The target is ribosome-binding factor A from Alphaproteobacteria.

Target sequence: MNKQRSGREASQRQLRVGEVLRQRLSDVLHRFDFEPKALKRATLTVTEVRISPDLRRATAFVMPLGGDNAAAIVTLLNQEVPRLKKPVLSGLHLKYAPDFSFRVDDSFDRAAEMDDLLAQNDVQRDLSQDEKDG

Starting antibody Fv, with VH and VL each numbered sequentially: VH: EVQLVQSGAEVKKPGESLKISCKGSGYGFEVSFVGWVRQMPGKGLEWMGMIFIANSKARYSPSFQGQVTISADKSITTAYLQWSSLKASDTAMYYCARGEPLYHSVIFDPWGQGTLVTVSS VL: DIVMTQTPLSSPVTLGQPASISCRSSQSLRLSPKTNPLSWLQQRPGQPPRLLIYKAWGLASGVPDRFSGSGAGTDFTLKISRVEAEDVGVYYCMQTYQLPYTFGGGTKVEIK

Modelled complex:
């Protein structure tokens, strides 16, 4: 009996549930009334949710945008998980309510800095300086 | 319901300036990109560039760098695509799309209804 | 720039039959073992593009499950299990692996 799942089908289910959670977390974090001022002022984007094979644990990658201390923001978010569970999981058809935690996604910060230096900020700053001197 | 509504069709002459708009609603505008895509008559899709709303930084395809300006006004949840001097070859349909950040990637959904720009004598 | 090549250019299909569209990239789009930032878009006649599939396999909101995506690396496939009249249009693959983002040339799906 293939009583459980093939490796491919199990991976697909994990990916599907992760993506449902990512979309739901993105919506909730945008509207949630956080009490800490640092969270109230943060711009938060959930870029990936990775879920365990048993679908009981989820890791949400978050970009706290705007140049703030990303590690501190994520620490505060993890303290808010108990308050976030109900709005995030409400109305979802999951067999188990996964435990979730947040981690920093710095992928756009590093890529944007390099691109800005090479293509936009440094190149455009050089061009702007030439225009100002002219 | 997430929506992007673009400004109406434009008929212009070569050399004129133009700024078309894309207004978003029903989502966190600030936490997303707005991308711009050109479709020349009877042709496929071309990515022109995008702007990340939170930091107002625009990124352009090399083919469009210096040809257009992409900007946004967060207070009215609107992004713009702008030409300083239109050419007849700018005649095309222009779409905006919400760019949702993913891990090291972006997905574009939903799309605006399009703005037809016609540039002729 | 990453070149995206779609085949076929035109796919006439009988109603109720499957359709399959291929997209090949000039370099690998594998960002992580299970992540390939490749999207499939549908453009019905006279309408804007509509996202069908993202990350090679993810079904976008409101898209019927007769659409499915698969593939990794350089080879990707969009499948329609049972073509319906509303599926007529042009389908594009799009890579968002690296700037500049690029589209395939499109595949026209038509009835008969």
């Amino acid at each position: 009996m293939n009583k459980q799942r093939s490796g491919r089908e199990a991976s697909q289910r994990q990916l599907r549930v992760g993506e449902v959670l990512r979309q739901r977390l993105s919506d909730v974090l945008h509207r949630f009334d956080f009490e800490p001022k640092a969270l109230k002022r943060a711009t938060l984007t959930v870029t990936e949710v990775r879920i365990s094979p048993d679908l009981r644990r989820a890791t949400a990658f978050v970009m706290p945008l705007g140049g703030d201390n990303a590690a501190a923001i994520v620490t505060l978010l993890n303290q808010e998980v108990p308050r976030l569970k109900k709005p995030v999981l409400s109305g979802l058809h999951l067999k188990y309510a996964p435990d979730f935690s947040f981690r920093v996604d710095d992928s756009f910060d590093r890529a944007a800095e390099m691109d800005d230096l090479l293509a936009q900020n440094d190149v455009q700053r050089d061009l702007s300086q030439d225009e100002k001197d002219g | 319901e997430v929506q992007l509504v673009q400004s109406g069709a434009e008929v212009k002459k070569p050399g004129e300036s133009l700024k078309i708009s894309c207004k978003g609603s029903g989502y966190g505008f600030e936490v997303s990109f707005v991308g711009w895509v050109r479709q020349m008559p009877g042709k496929g899709l071309e990515w022109m560039g995008m702007i990340f709303i939170a930091n107002s930084k625009a990124r352009y395809s090399p083919s469009f760098q210096g040809q257009v300006t992409i900007s946004a006004d967060k207070s009215i949840t609107t992004a713009y695509l702008q030409w300083s001097s239109l050419k007849a070859s700018d005649t095309a349909m222009y779409y905006c799309a919400r760019g949702e950040p993913l891990y090291h990637s972006v997905i574009f959904d939903p799309w605006g209804q399009g703005t037809l720009v016609t540039v002729s004598s | 720039d990453i070149v995206m090549t779609q085949t076929p250019l035109s796919s006439p299909v009988t109603l109720g039959q499957p359709a399959s569209i291929s997209c090949r990239s000039s370099q690998s789009l594998r960002l992580s073992p299970k992540t390939n930032p490749l999207s499939w878009l549908q453009q019905r006649p006279g309408q804007p593009p509509r996202l069908l599939i993202y990350k090679a396999w993810g079904l976008a909101s409101g898209v019927p499950d007769r659409f499915s995506g698969s593939g990794a690396g350089t080879d990707f496939t969009l499948k329609i299990s049972r073509v319906e009249a509303e599926d007529v249009g042009v389908y594009y693959c799009m890579q968002t692996y690296q700037l500049p983002y690029t589209f395939g040339g499109g595949t026209k799906v038509e009835i008969k």

Every structure and binding effect described here is computed, not measured.

Problem: VL W57I puts a smaller, branched side chain in CDR-L2, where the tryptophan rests against target L15 and R16. What is your call: keep, cut, or indifferent?

Solution: Cut; predicted binding worsens sharply, and the starting design remains the current lead. The variant has no reliable placement on the target. In this setting, the broad indole may supply packing that the neighbouring residues cannot make up.

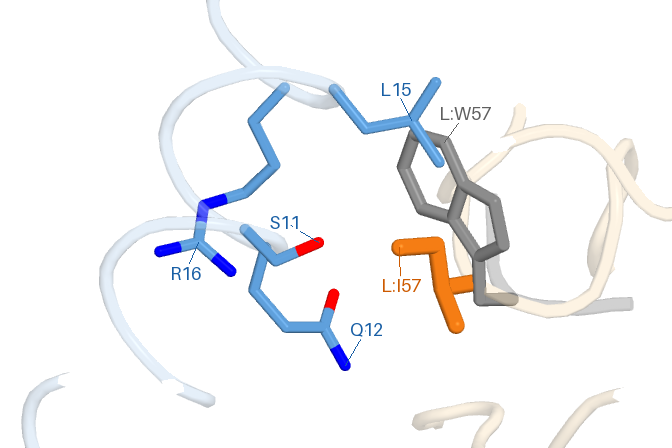
VL W57I near target S11, Q12, L15 and R16, with the old side chain gray, the new one orange and the target residues blue. The close-ups each come from a single predicted structure, whose polar contacts are dashed; the text goes by what most predictions agree on, which may be fewer bonds.

Problem: In CDR-H3, VL's partner chain places VH L102 against target R22. After VH L102F, does binding go down?

Solution: Yes, predicted binding falls steeply, and no convincing complex emerges. Leucine probably fits along the arginine's hydrocarbon stem in a way that a larger, rigid ring cannot.

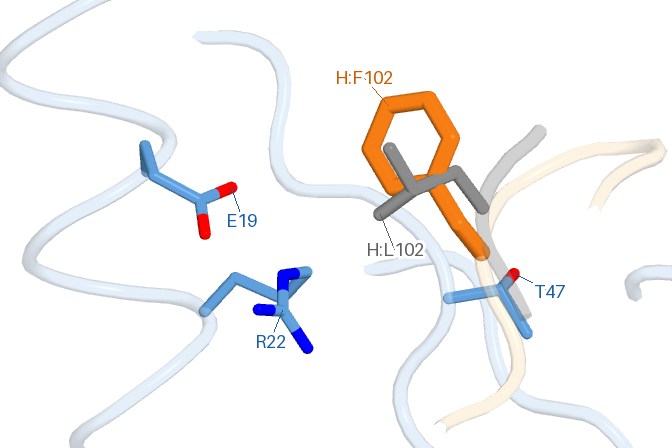
VH L102F with target E19, R22 and T47.

Problem: VH H104, also in CDR-H3, lies against target S107 and makes a backbone hydrogen bond with it. Would you estimate that VH H104N strengthens, weakens or preserves binding?

Solution: It weakens binding greatly, by this prediction, and leaves the bound arrangement uncertain. Asparagine offers the same backbone, so the histidine ring itself likely matters, through packing or by shaping the loop.

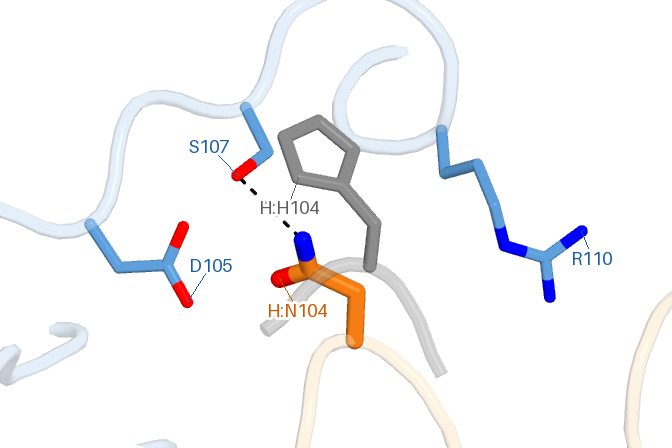
VH H104N with target D105, S107 and R110.

Problem: VH A58 in CDR-H2 has no lasting target contact, while framework residue VL Y54 leans on target E19 and hydrogen-bonds to E19 and Q23. If we introduce VH A58N and VL Y54H, should we expect improvement?

Solution: No, expect a decline, with no dependable binding geometry. Histidine may be too short to replace the tyrosine's hydrogen bonds, though the two substitutions cannot be judged separately.

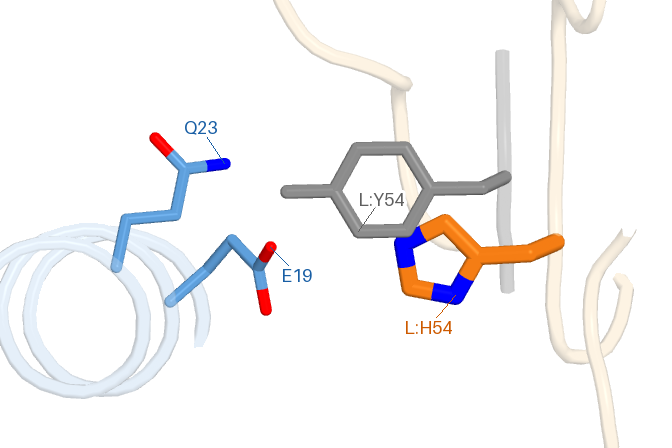
VL Y54H with target E19 and Q23.

Problem: VL K34I removes a charge from CDR-L1, where the lysine touches and hydrogen-bonds to target S11. Keep, cut, or indifferent?

Solution: Keep; predicted binding improves, and this variant becomes the current lead. The binder repositions, VL I34 settles against target L15, E48 and R50, and VL S32 and T35 gain hydrogen bonds to target E48. A nonpolar side chain plausibly suits the leucine and the stems of the charged residues better than lysine does.

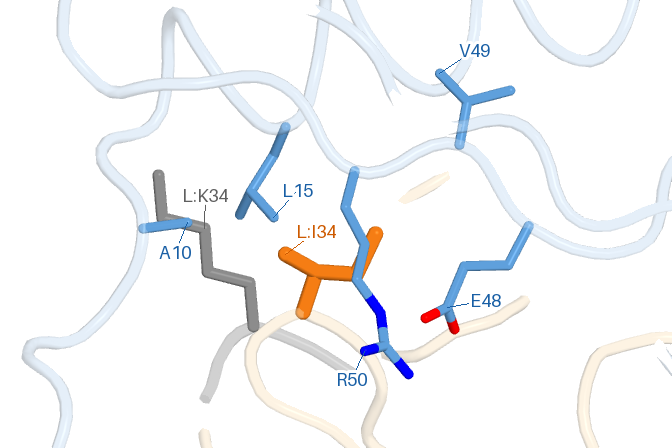
VL K34I with target L15, E48 and R50, the old binder overlaid on the new pose.

Problem: With VL I34 in place, consider VL W57I again, the tryptophan still lying on target L15 and R16. Does binding go down?

Solution: Yes, it goes down in the prediction. VL I57 meets target Q12 and L15 but not R16, and target E48 loses both its packing with VL I34 and its hydrogen bond with VL T35. Here the smaller residue seems to unsettle neighbouring CDR-L1.

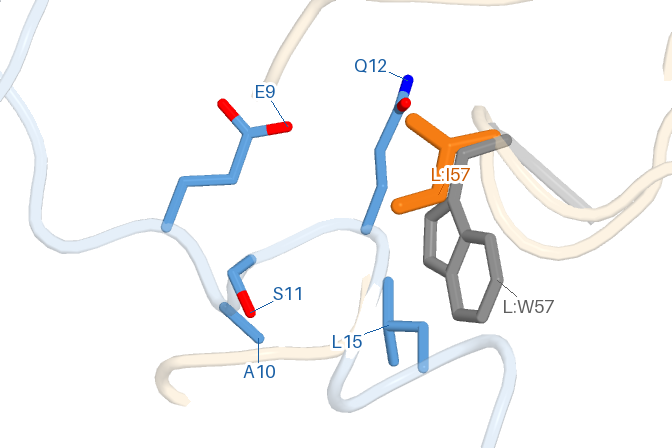
VL W57I with target S11, Q12 and L15, the old binder overlaid on the new pose.

Problem: VH G28 in CDR-H1 makes no consistent contact with the target. Does VH G28P strengthen, weaken or preserve binding?

Solution: It roughly preserves computed binding, so the current lead is unchanged. The proline only grazes target H30, which suggests that stiffening this peripheral spot matters little.

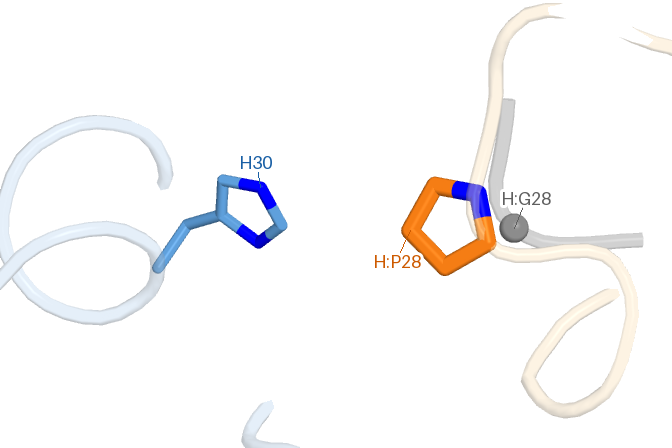
VH G28P with target H30.

Problem: VL P37 in CDR-L1 also lacks a stable target contact. If we introduce VL P37L, should the binder improve?

Solution: No, expect a decline. The leucine finds no steady partner either, but the binder moves: VL S32 loses its hydrogen bond to target E48, and VL I34 leaves target E48 and R50. Proline probably helps indirectly, by holding the loop in shape.

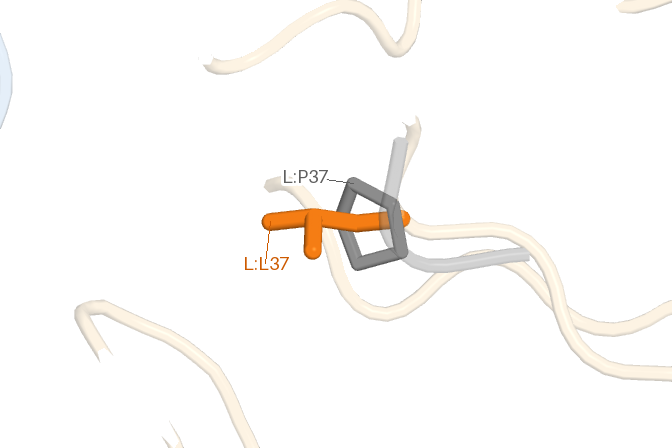
VL P37L, the old binder overlaid on the new pose, with no target residue near enough to draw.

Problem: This variant combines VH F33I, VH Y103Q and VL I34W. In the current lead, VH F33 of CDR-H1 has no persistent contact. VH Y103 of CDR-H3 pairs backbone to backbone with target T47 and lies against T47, E48, F61 and D105, while VL I34 touches target L15, E48 and R50. Keep, cut, or indifferent?

Solution: Cut; modelled binding worsens. VH Q103 hydrogen-bonds to target R50 and still touches F61 and D105, but the backbone pairing disappears. VL W34 spreads over target A10, Q14, L15, R50 and I51, and VH L102 reaches target T47, yet VL S32 and T35 release target E48. The lost hydrogen bonds may outweigh the added packing, although no single substitution can be blamed.

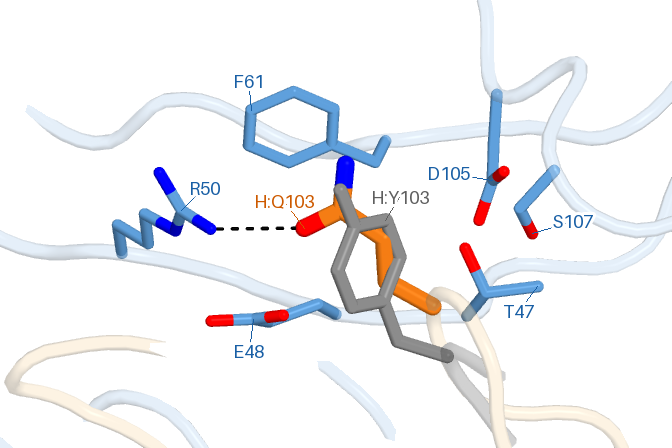
VH Y103Q with target T47, E48, R50, F61 and D105.

Problem: VH H104 holds target S107 through packing and a backbone hydrogen bond, and VL S32 in CDR-L1 hydrogen-bonds to target E48. After VH H104R and VL S32N, does binding go down?

Solution: Yes, predicted binding drops. VH R104 touches target S107 without the hydrogen bond, VL N32 merely brushes target E48 and R50, and VL I34 comes off R50. Either longer side chain could be spoiling a closely spaced polar contact.

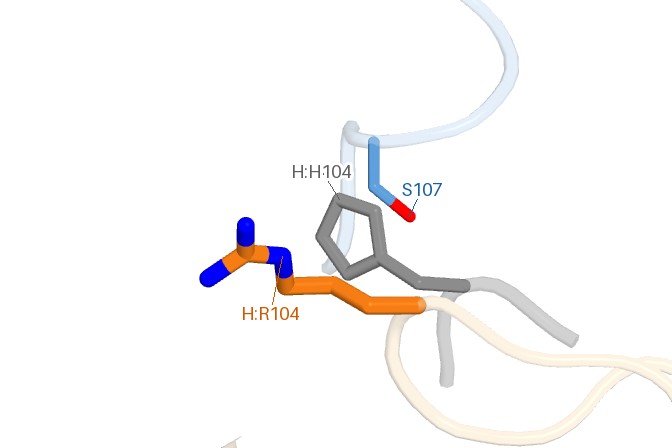
VH H104R with target S107.

Problem: VH S105 in CDR-H3 has no regular target partner, and VL R30 in CDR-L1 forms a salt bridge with target E9. Do VH S105E and VL R30K together strengthen, weaken or preserve binding?

Solution: They weaken it severely, by this prediction. No trustworthy complex results, so contacts cannot explain the loss. A new negative charge in CDR-H3 and lysine's shorter reach are both possible causes.

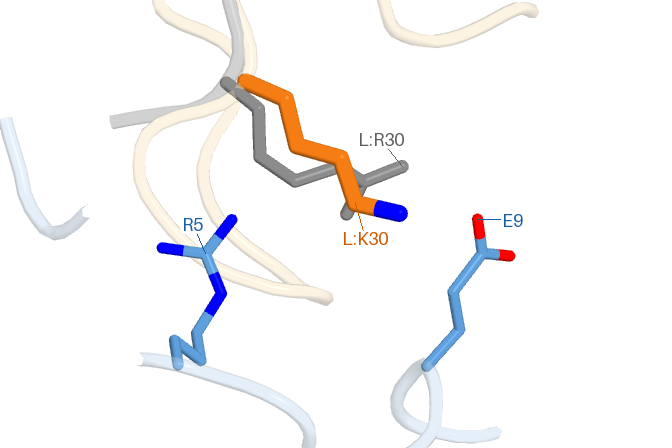
VL R30K with target R5 and E9, the variant overlaid on the earlier design's pose.

Problem: VH K57 in CDR-H2 skims target A112 and D115, while VH G28 and the CDR-L2 residue VL G58 have no firm contacts. If we introduce VH G28P, VH K57R and VL G58I, should we expect improvement?

Solution: Yes, improvement is expected, and all three substitutions enter the current lead. VH R57 forms a salt bridge with target D116, and VL I58 covers target L15, R16 and E19. As the binder shifts, VL K55 gains target L15, VL I34 trades target E48 and R50 for S11 and Q14, and VL S32 lets go of E48. Since the proline alone is about neutral, the new helix packing and salt bridge are the likelier contributors, in unknown shares.

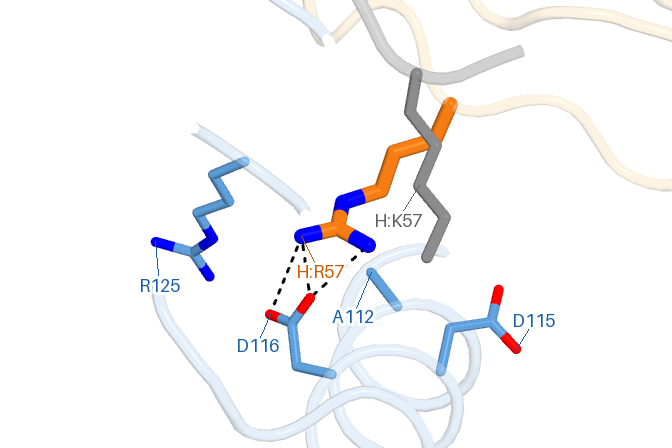
VH K57R with target A112, D115 and D116.

Problem: Take VH L102F, VH Y103N and VL Y54N together. The leucine rests on target R22, VH Y103 pairs with the backbone of target T47 amid E48, F61 and D105, and VL Y54 hydrogen-bonds to target E19 and Q23. Keep, cut, or indifferent?

Solution: Cut; predicted binding is far worse, and the binder cannot be placed with confidence. VH L102F is damaging alone in the starting design and might suffice here, while losing both tyrosine rings may add to the harm.

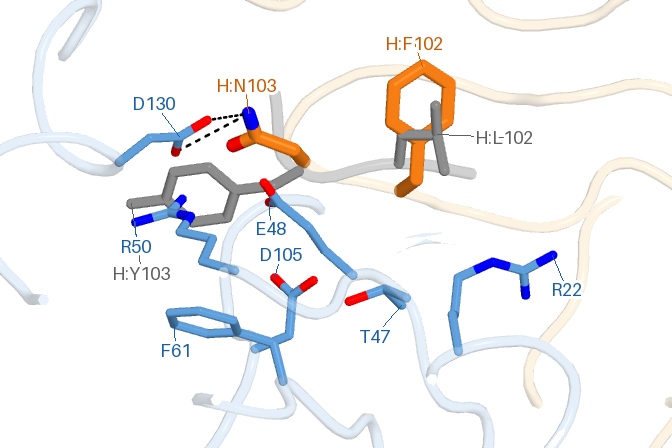
VH Y103N and VH L102F with target R22, T47, E48, F61 and D105.

Problem: VH Y103 retains those contacts in the current lead, and VL W57 now sits on target Q12 and L15. After VH Y103H and VL W57I, does binding go down?

Solution: No, predicted binding goes up instead, and both substitutions join the current lead. VH H103 keeps the backbone pairing and packing, and adds a hydrogen bond to target D105. VL I57 touches target Q12, L15 and R16, with a backbone hydrogen bond to R16. Isoleucine may fit better with VL I58 beside it and the binder repositioned, or the histidine may be offsetting a cost. This variant cannot tell us which.

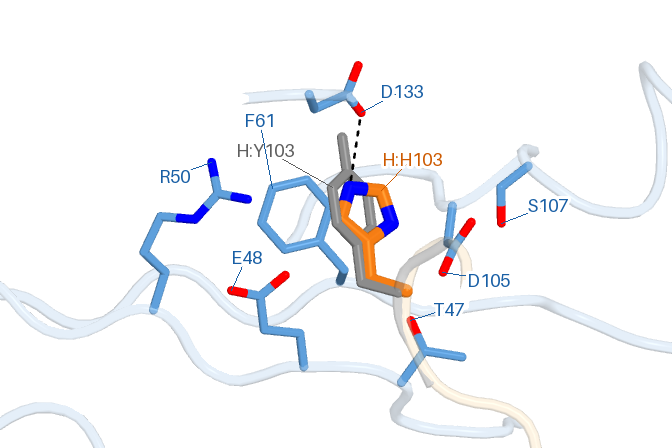
VH Y103H with target T47, E48, F61 and D105.

Problem: VH P101 in CDR-H3 nestles against target T45, M63 and F108, and VL I58 against target L15, R16 and E19. Do VH P101S and VL I58T strengthen, weaken or preserve binding?

Solution: They weaken computed binding greatly, leaving no well-defined complex. Both put a small polar residue where a nonpolar one packs, and serine may also loosen the loop. Either could be responsible.

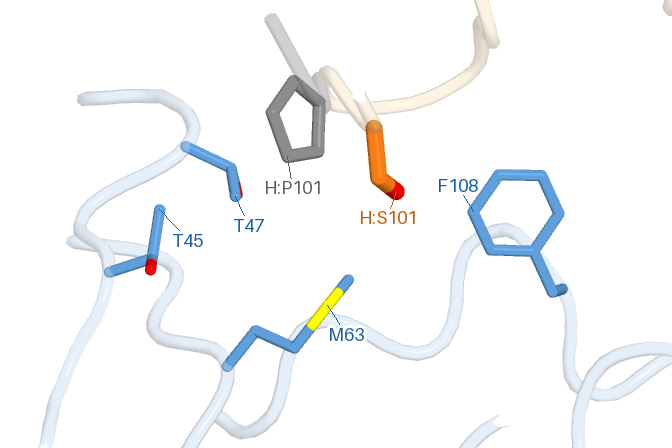
VH P101S with target T45, M63 and F108.

Problem: VH R57 now only brushes target A112 and D116, and VH S105 grazes target F108. VL K55 in CDR-L2 touches target L15 and forms a salt bridge with E19, but lies near the like-charged R22. If we introduce VH R57N, VH S105V and VL K55W, should the binder improve?

Solution: No, expect a large decline. VL W55 lies on target L15 and E19 without the salt bridge, VH V105 has no stable contact, and VH N57 hydrogen-bonds to target D115 and touches L118. The binder slides: VH F33 leaves target F108 for M114 and L118, VH M50 also meets L118, and VH F52 and A54 lose target M63 and L65, respectively. The new contacts apparently cannot replace the old, though the cause cannot be pinned on one substitution.

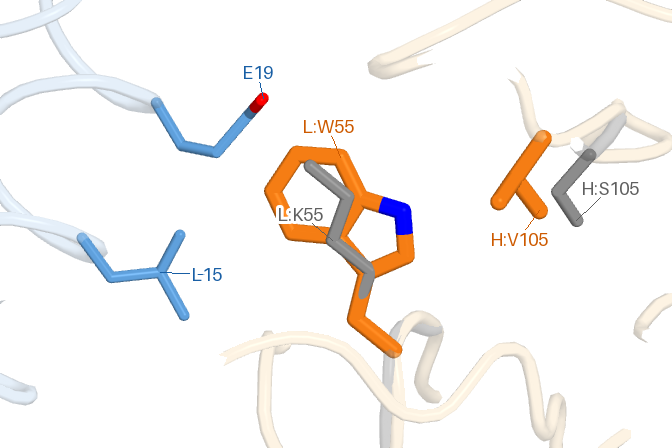
VL K55W and VH S105V with target L15 and E19, the old binder overlaid on the new pose.

The best design overall carries VH G28P, K57R and Y103H with VL K34I, W57I and G58I. Its predicted binding is far better than that of the start, and its modelled interface is moderately confident.

Final sequence: VH: EVQLVQSGAEVKKPGESLKISCKGSGYPFEVSFVGWVRQMPGKGLEWMGMIFIANSRARYSPSFQGQVTISADKSITTAYLQWSSLKASDTAMYYCARGEPLHHSVIFDPWGQGTLVTVSS VL: DIVMTQTPLSSPVTLGQPASISCRSSQSLRLSPITNPLSWLQQRPGQPPRLLIYKAIILASGVPDRFSGSGAGTDFTLKISRVEAEDVGVYYCMQTYQLPYTFGGGTKVEIK

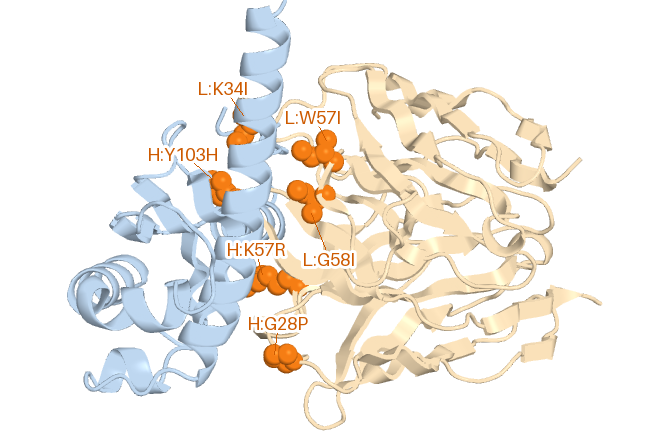
The whole final complex, with the target pale blue, the binder pale orange and the side chains that differ from the start as orange spheres.

So what does this target want? The predictions favor a closely fitted CDR-H3, with VH P101 against target T45, M63 and F108, VH L102 on target R22, and VH H104 on target S107. At VH 103 they favor a ring that preserves backbone pairing with target T47, and histidine there also hydrogen-bonds to target D105.

Along the target helix around L15, they favor nonpolar packing from isoleucines at VL 34 and 58, with isoleucine at VL 57 supported only alongside the other final substitutions. Polar partners complete the interface: VL Y54 for target E19 and Q23, VL K55 for target E19, VH E100 for target R22, and VH R59 for target D115.

They disfavor phenylalanine at VH 102, asparagine at VH 104, and leucine in place of VL P37. Less certainly, because these come from combined substitutions, they argue against shortening VL Y54, removing the charge of VL K55, putting an acid at VH 105, or making VH 101 and VL 58 polar.